Nanobody variants against the SUMO ligase NSE2

The target is a segment of NSE2, an E3 SUMO-protein ligase from placental mammals. The binding site spans a helix rich in arginine and lysine, together with the neighboring loops.

Target sequence: MIVTQSQTNFICPITQLEMKKPVKNKVCGHTYEEEAIVRMIESKHRRRKKACCPKIGCSHTDVKMSDLVQDEALRRAIESHNKKRNRHSE

Starting nanobody (VHH) sequence: QVQLQESGGGLVQAGGSLRLSCAVSGINFDDSILYWYRQAPGKQRELVAIIYDDGGTLYADSAKGRFTISRDNTKNTVYLQMDNLKPEDTAVYYCNALANGLNYWGQGTQVTVSS

Backbone model:
């Protein structure tokens, strides 16, 4: 169940947890927890395979380290959301 | 038909050990990334551990040093060895497999740690 759409965008498709260090794939636009996607790419490459984008429904089949950039705007949004959540009595 | 079947849960005294198993069928296990999650009553589901298709692992802080994820590709099974169990480890434990861009979930196995 999605609580809000912005909160859903904060979840890494690999770890299923809120991201702390989000990175964006310049090719497909999807984001991941940095350590998780780097490890996935390394694991696939050690087995001489391509790393498919793990986002459900994405057709990008060749995620590369060179395509990943820090997503500072998303990192700030997640940090701001956590401040509001920590103050919420709910 | 994809199936993930957890087993090995039960009641154990604090300080004890359990080994969870998750048998997987209907997907290419060797290419899958495998996970253990847990959910205690009234709490959100949390990641425990990941094992990648090359055998590399990643652990949540709560699991480091006490829990070990492993996989046996000849049996299509992922394991979670849990040592030095504490009452706060009481939860339903779920396995999950990421294969071909999709996450597949097991039904869960209950682990109860008594003091």
């Amino acid at each position: 169940m999605i609580v809000t759409q912005s909160q859903t965008n904060f979840i890494c498709p690999i770890t299923q947890l809120e991201m702390k260090k989000p990175v964006k794939n310049k090719v497909c636009g999807h984001t991941y927890e940095e350590e998780a996607i780097v490890r996935m790419i390394e694991s696939k490459h050690r087995r001489r395979k391509k790393a498919c984008c793990p986002k459900i429904g994405c057709s990008h089949t060749d995620v590369k380290m060179s395509d990943l950039v820090q997503d500072e705007a998303l990192r700030r949004a997640i940090e701001s959301h956590n401040k509001k959540r920590n103050r919420h009595s709910e | 038909q994809v199936q993930l079947q957890e087993s090995g849960g039960g009641l154990v005294q604090a300080g004890g050990s359990l080994r969870l198993s998750c048998a997987v069928s209907g997907i290419n296990f060797d290419d899958s990334i495998l996970y253990w999650y847990r959910q205690a009553p009234g709490k959100q589901r949390e990641l425990v551990a990941i094992i990648y298709d090359d055998g590399g692992t990643l652990y949540a802080d709560s699991a480091k040093g006490r829990f070990t994820i492993s996989r046996d590709n000849t049996k299509n099974t992922v394991y979670l060895q849990m040592d030095n169990l504490k009452p706060e480890d009481t939860a339903v434990y779920y396995c999950n497999a990421l294969a071909n861009g999709l996450n597949y979930w097991g039904q869960g196995t209950q682990v109860t740690v008594s003091s």

On the target, the helical part of the site runs from E35 to R47, and the loops include P13 to L17 and C53 to C58. Numbering is sequential along each chain and follows no antibody scheme. All structures and binding effects described here are computed rather than measured.

Step 1. Is the G101E variant, changed in the binder's CDR3, predicted to strengthen or weaken binding?

Result: Neither; predicted binding stays about the same. Glycine only grazes target P54 and I56, and glutamate reaches more of that loop without making a firm contact. G101 stays.

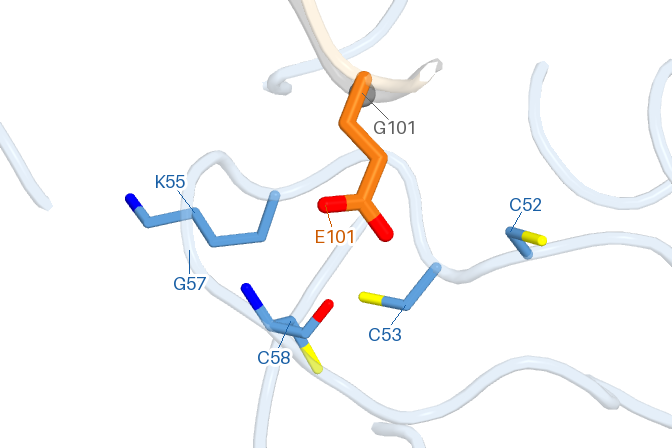
G101E near target C52, C53, K55 and C58, with the old side chain in gray, the new one in orange and target residues in blue. Here and below, any dashes link polar atoms that lie close in one sampled model; the text follows the consensus of the predictions, so the two can differ.

Step 2. Is the I33M variant, in CDR1, expected to bind the target worse?

Result: No, about equally. Both hydrophobic side chains rest against target M40, so the design keeps I33.

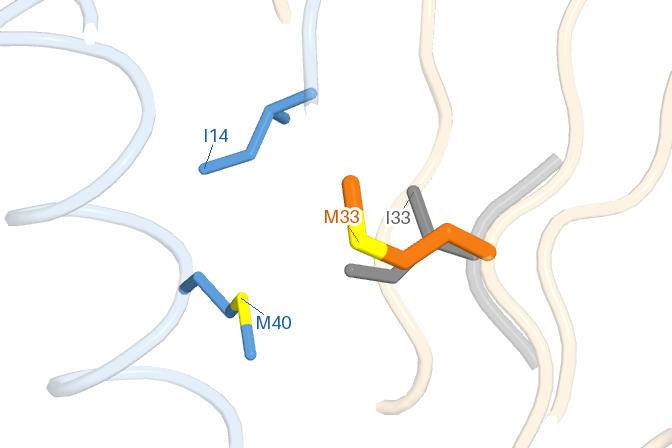
I33M beside target I14 and M40.

Step 3. Does G101K improve predicted binding?

Result: Yes. Where glycine made little contact, lysine hydrogen-bonds to the backbone of target C53 and C58 and packs against I56, although binder L102 loses its own packing there. Lysine's amine probably suits the loop's backbone carbonyls, to which glutamate cannot donate hydrogen bonds. G101K is carried forward.

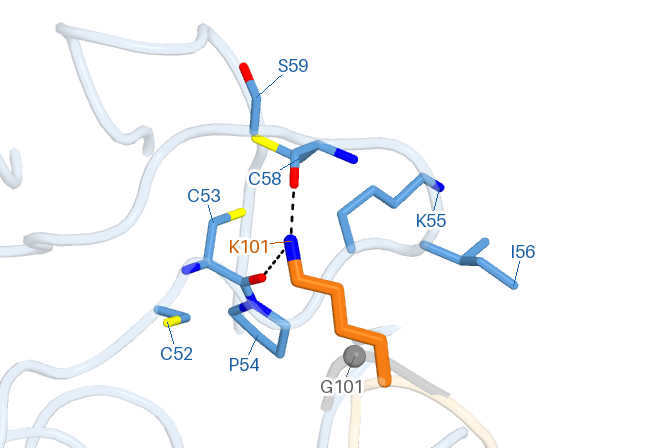
G101K with target C53, P54, I56 and C58.

Step 4. Is the L58I variant, in CDR2, predicted to bind less or more avidly than the best design so far?

Result: About equally avidly. Leucine lies against target E35 and A36, and isoleucine against E35 and R39, apparently an even trade along the helix. L58 stays.

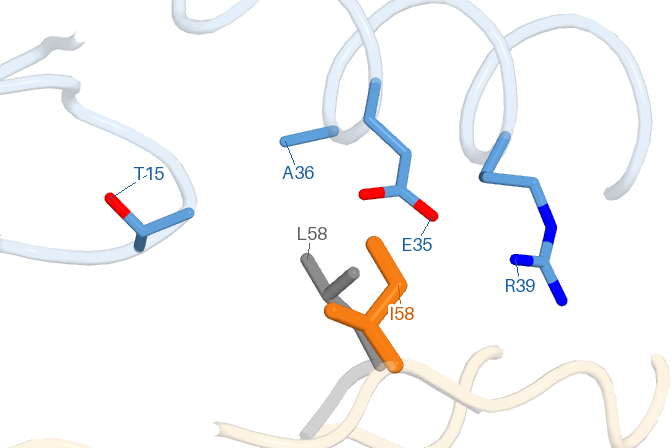
L58I near target E35, A36 and R39.

Step 5. In which direction does Y52F, in CDR2, shift predicted affinity?

Result: Neither direction; affinity is likely unchanged. Removing the hydroxyl costs a hydrogen bond to the backbone of target A36, but the ring still covers R39, M40 and S43 and now meets I14. Binder L47 and L58 also gain contact with target T15 and R39, respectively. Y52 is retained.

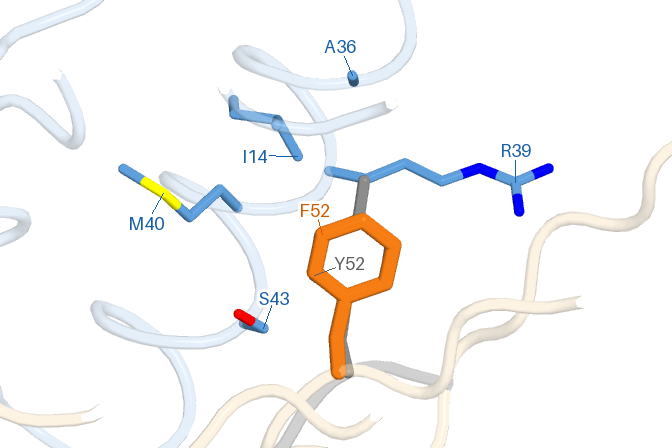
Y52F among target I14, A36, R39, M40 and S43.

Step 6. Is K101F predicted to strengthen or weaken binding?

Result: Predicted to weaken it. Phenylalanine leans on target C52 but gives up lysine's backbone hydrogen bonds to C53 and C58 and its packing against I56. Bulk alone seems a poor substitute for a hydrogen-bond donor, and K101 stays.

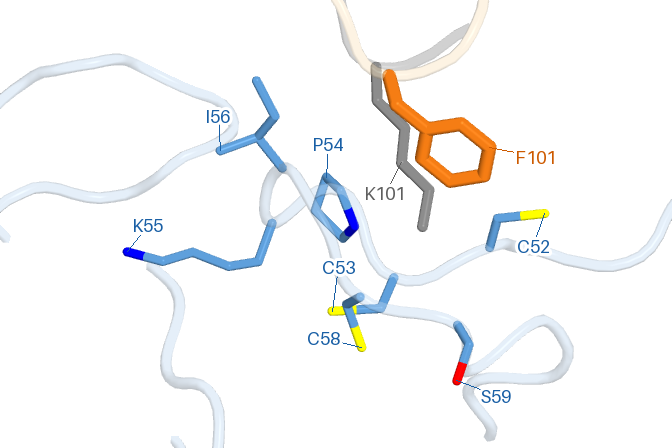
K101F with target C52, C53, I56 and C58.

Step 7. Is the I50Y variant, in CDR2, expected to bind worse?

Result: No, about equally. Tyrosine packs against target T15, which isoleucine only brushes, and binder L58 picks up target R39. The added contact brings no clear predicted benefit, so I50 remains.

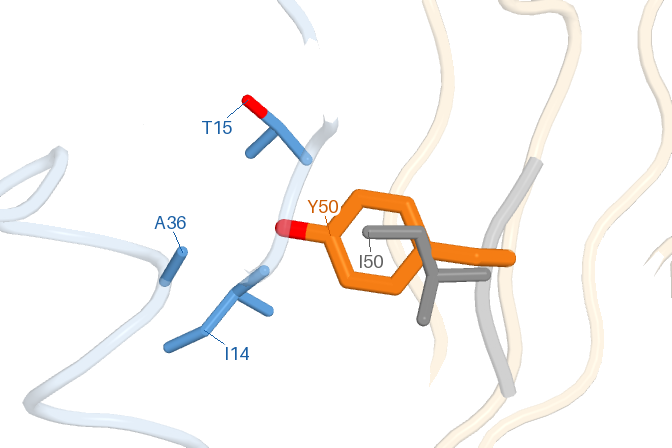
I50Y near target I14, T15 and A36.

Step 8. Does I33T improve predicted binding?

Result: No, it is roughly neutral. The smaller threonine loses most of isoleucine's contact with target M40, while binder L102 regains packing against target I56, which may compensate. I33 stays.

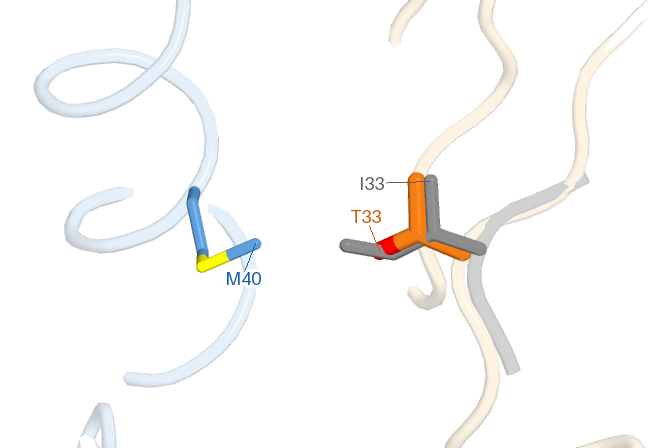
I33T beside target M40.

Step 9. Is the L102I variant, in CDR3, predicted to bind less or more avidly than the best design so far?

Result: About equally avidly. Both isomers only skim target I56, though binder K101 gains a contact with target P54. The mutation is not kept.

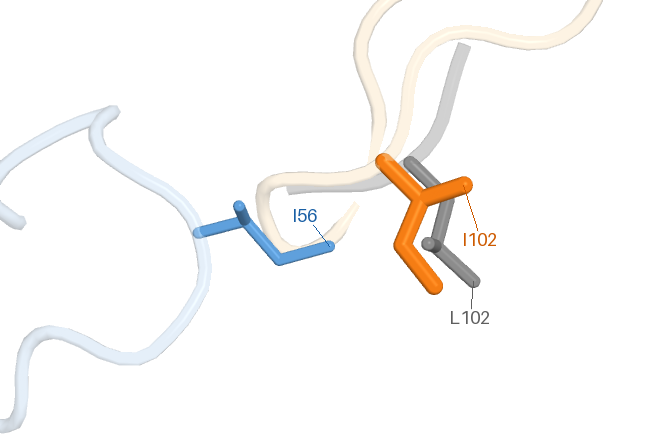
L102I beside target I56.

Step 10. Which way does D53N, in CDR2, shift predicted affinity?

Result: Downward; affinity likely drops. Asparagine keeps the hydrogen bond to target S43 but loses aspartate's salt bridges and packing with K44 and R47. New packing by binder D54 and L102 does not make up for this. Since the two side chains are similar in size, the negative charge is probably what this basic patch favors. D53 stays.

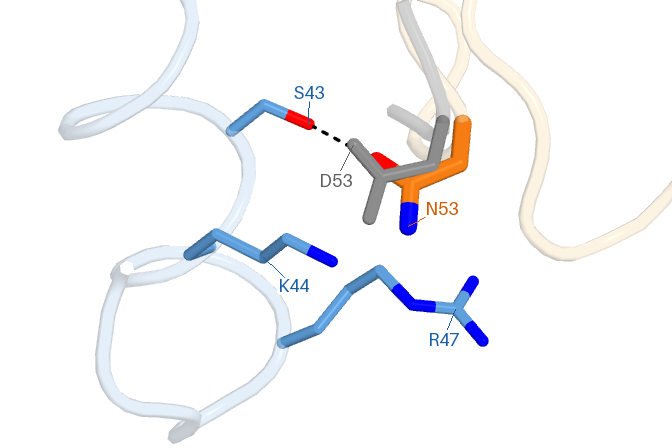
D53N with target S43, K44 and R47.

Step 11. Is Y52Q predicted to strengthen or weaken binding?

Result: Predicted to weaken it greatly. Tyrosine lies across target R39, M40 and S43 and bonds to the A36 backbone, whereas the glutamine variant cannot be placed reliably, leaving its contacts unknown. Because phenylalanine is tolerated, loss of the aromatic ring is the likely cause. Y52 remains.

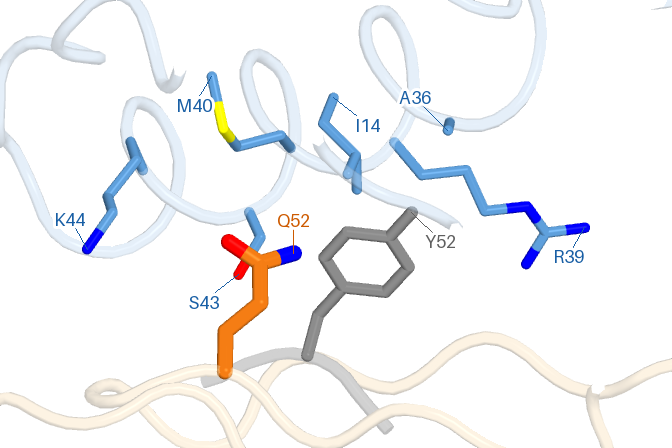
Y52Q with target A36, R39, M40 and S43.

Step 12. Is the D54A variant, in CDR2, expected to bind worse?

Result: No, better. Alanine gives up a salt bridge to target R46 and a side-chain hydrogen bond to S43. It keeps the backbone bond to S43 and packs against R46 as well as S43 and R47, while binder L58 gains target R39. A small side chain may fit more easily against the helix and avoid the cost of stripping water from a carboxylate. D54A is carried forward.

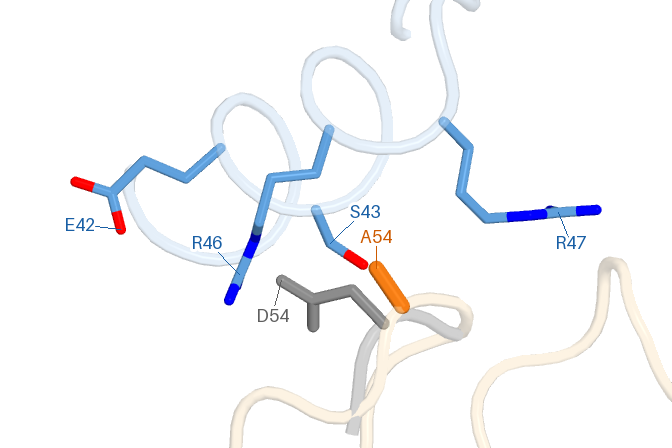
D54A near target E42, S43, R46 and R47.

Step 13. Does L98Y, in CDR3, improve predicted binding?

Result: No, it is roughly neutral. Leucine hardly reaches target P13, and tyrosine makes similarly faint contact with C53 and P54. Binder K101 shifts its packing from target I56 to C52 and loses its bond to the C53 backbone. L98 stays.

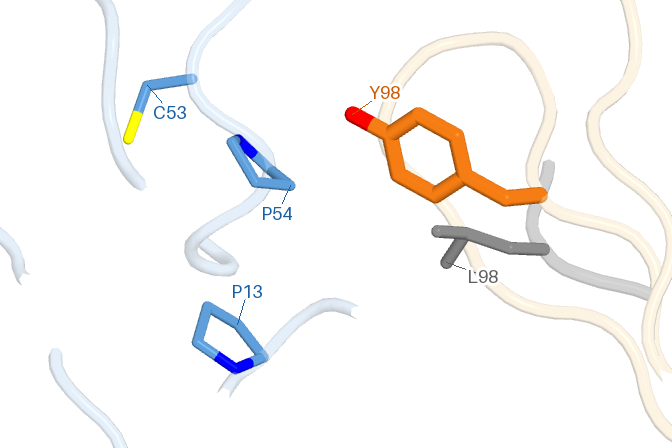
L98Y near target P13, C53 and P54.

Step 14. Is the N103H variant, in CDR3, predicted to bind less or more avidly than the best design so far?

Result: Far more avidly, by prediction. Asparagine offers only a hydrogen bond to target Q16. Histidine keeps that bond, packs against Q16 and adds a hydrogen bond to the backbone of P13. Its ring combines a flat surface with polar nitrogens, which plausibly suits this loop. N103H is carried forward.

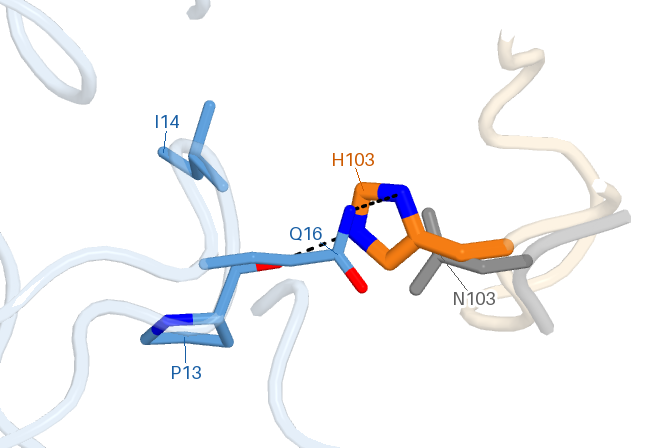
N103H with target P13, I14 and Q16.

Step 15. With A54 and H103 now in the binder, which way does Y52F shift predicted affinity?

Result: Neither direction; affinity is likely unchanged. The bond to the target A36 backbone disappears again, while the ring holds its place on R39, M40 and S43. The hydroxyl appears dispensable, but Y52 stays.

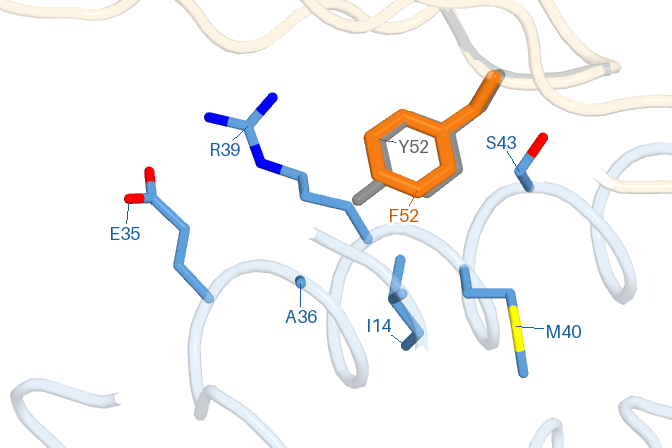
Y52F among target A36, R39, M40 and S43.

Step 16. Is the D30N variant, in CDR1, expected to bind worse?

Result: No, about equally. This residue hydrogen-bonds to target R47 through its own backbone, which asparagine does too. That probably explains why losing a charge matters less here than at binder position 53. D30 is retained.

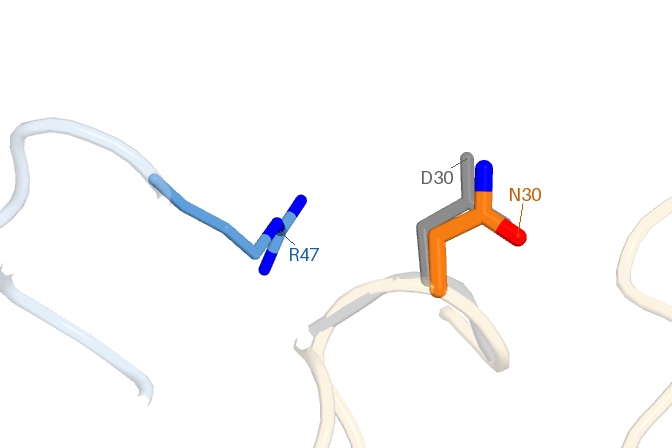
D30N beside target R47.

Step 17. Does A54E improve predicted binding?

Result: No, it makes predicted binding worse. Glutamate keeps alanine's contacts with target S43, R46 and R47 but forms no salt bridge, and binder D53 loses its backbone hydrogen bond to S43. As with aspartate, a larger, charged side chain seems to sit less comfortably here. A54 stays.

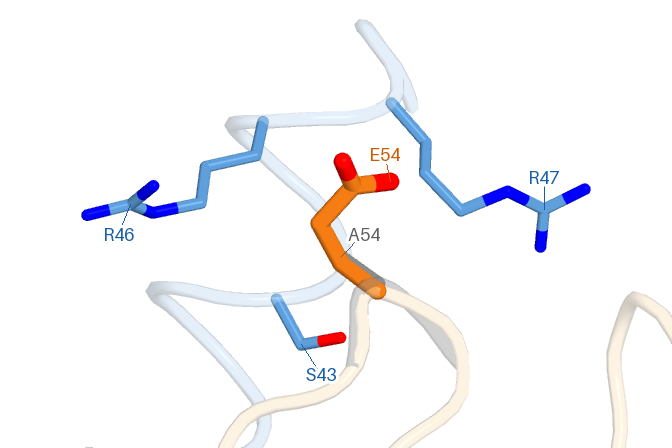
A54E with target S43, R46 and R47.

The best design overall is G101K/D54A/N103H. It is predicted to bind far better than the starting nanobody, and its interface is modelled with confidence.

Final sequence: QVQLQESGGGLVQAGGSLRLSCAVSGINFDDSILYWYRQAPGKQRELVAIIYDAGGTLYADSAKGRFTISRDNTKNTVYLQMDNLKPEDTAVYYCNALANKLHYWGQGTQVTVSS

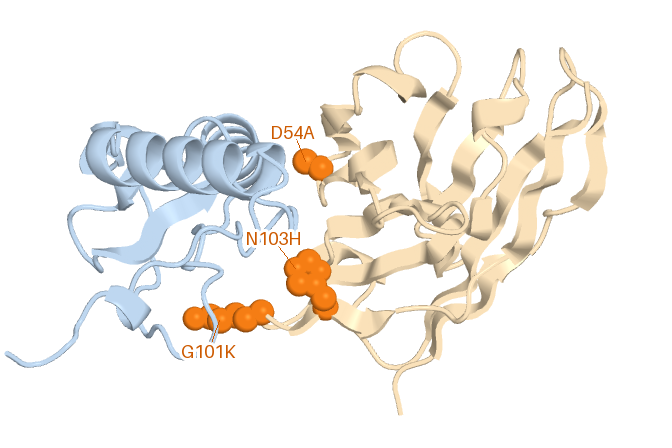
The whole final complex, with the target in pale blue, the binder in pale orange and the side chains that differ from the start as orange spheres.

Along the target helix, the predictions favor an aromatic ring at binder position 52, either tyrosine or phenylalanine, an aspartate at 53 to pair with target K44 and R47, and a small alanine at 54. At the target loops, they favor side chains that hydrogen-bond to the backbone: lysine at binder position 101 for target C53 and C58, and histidine at 103 for target P13, with added packing against Q16. In the final model, binder D31 also forms salt bridges with target R47 and K49, and binder Y35 and Y37 bond to the backbone of target I14 and T15, though no step tests these positions.

The substitutions tried at binder positions 30, 33, 50, 58, 98 and 102 make little predicted difference. The predictions argue against removing the ring at 52, neutralizing 53, replacing the lysine at 101 with phenylalanine, or placing an acid at 54, even with target arginines close by.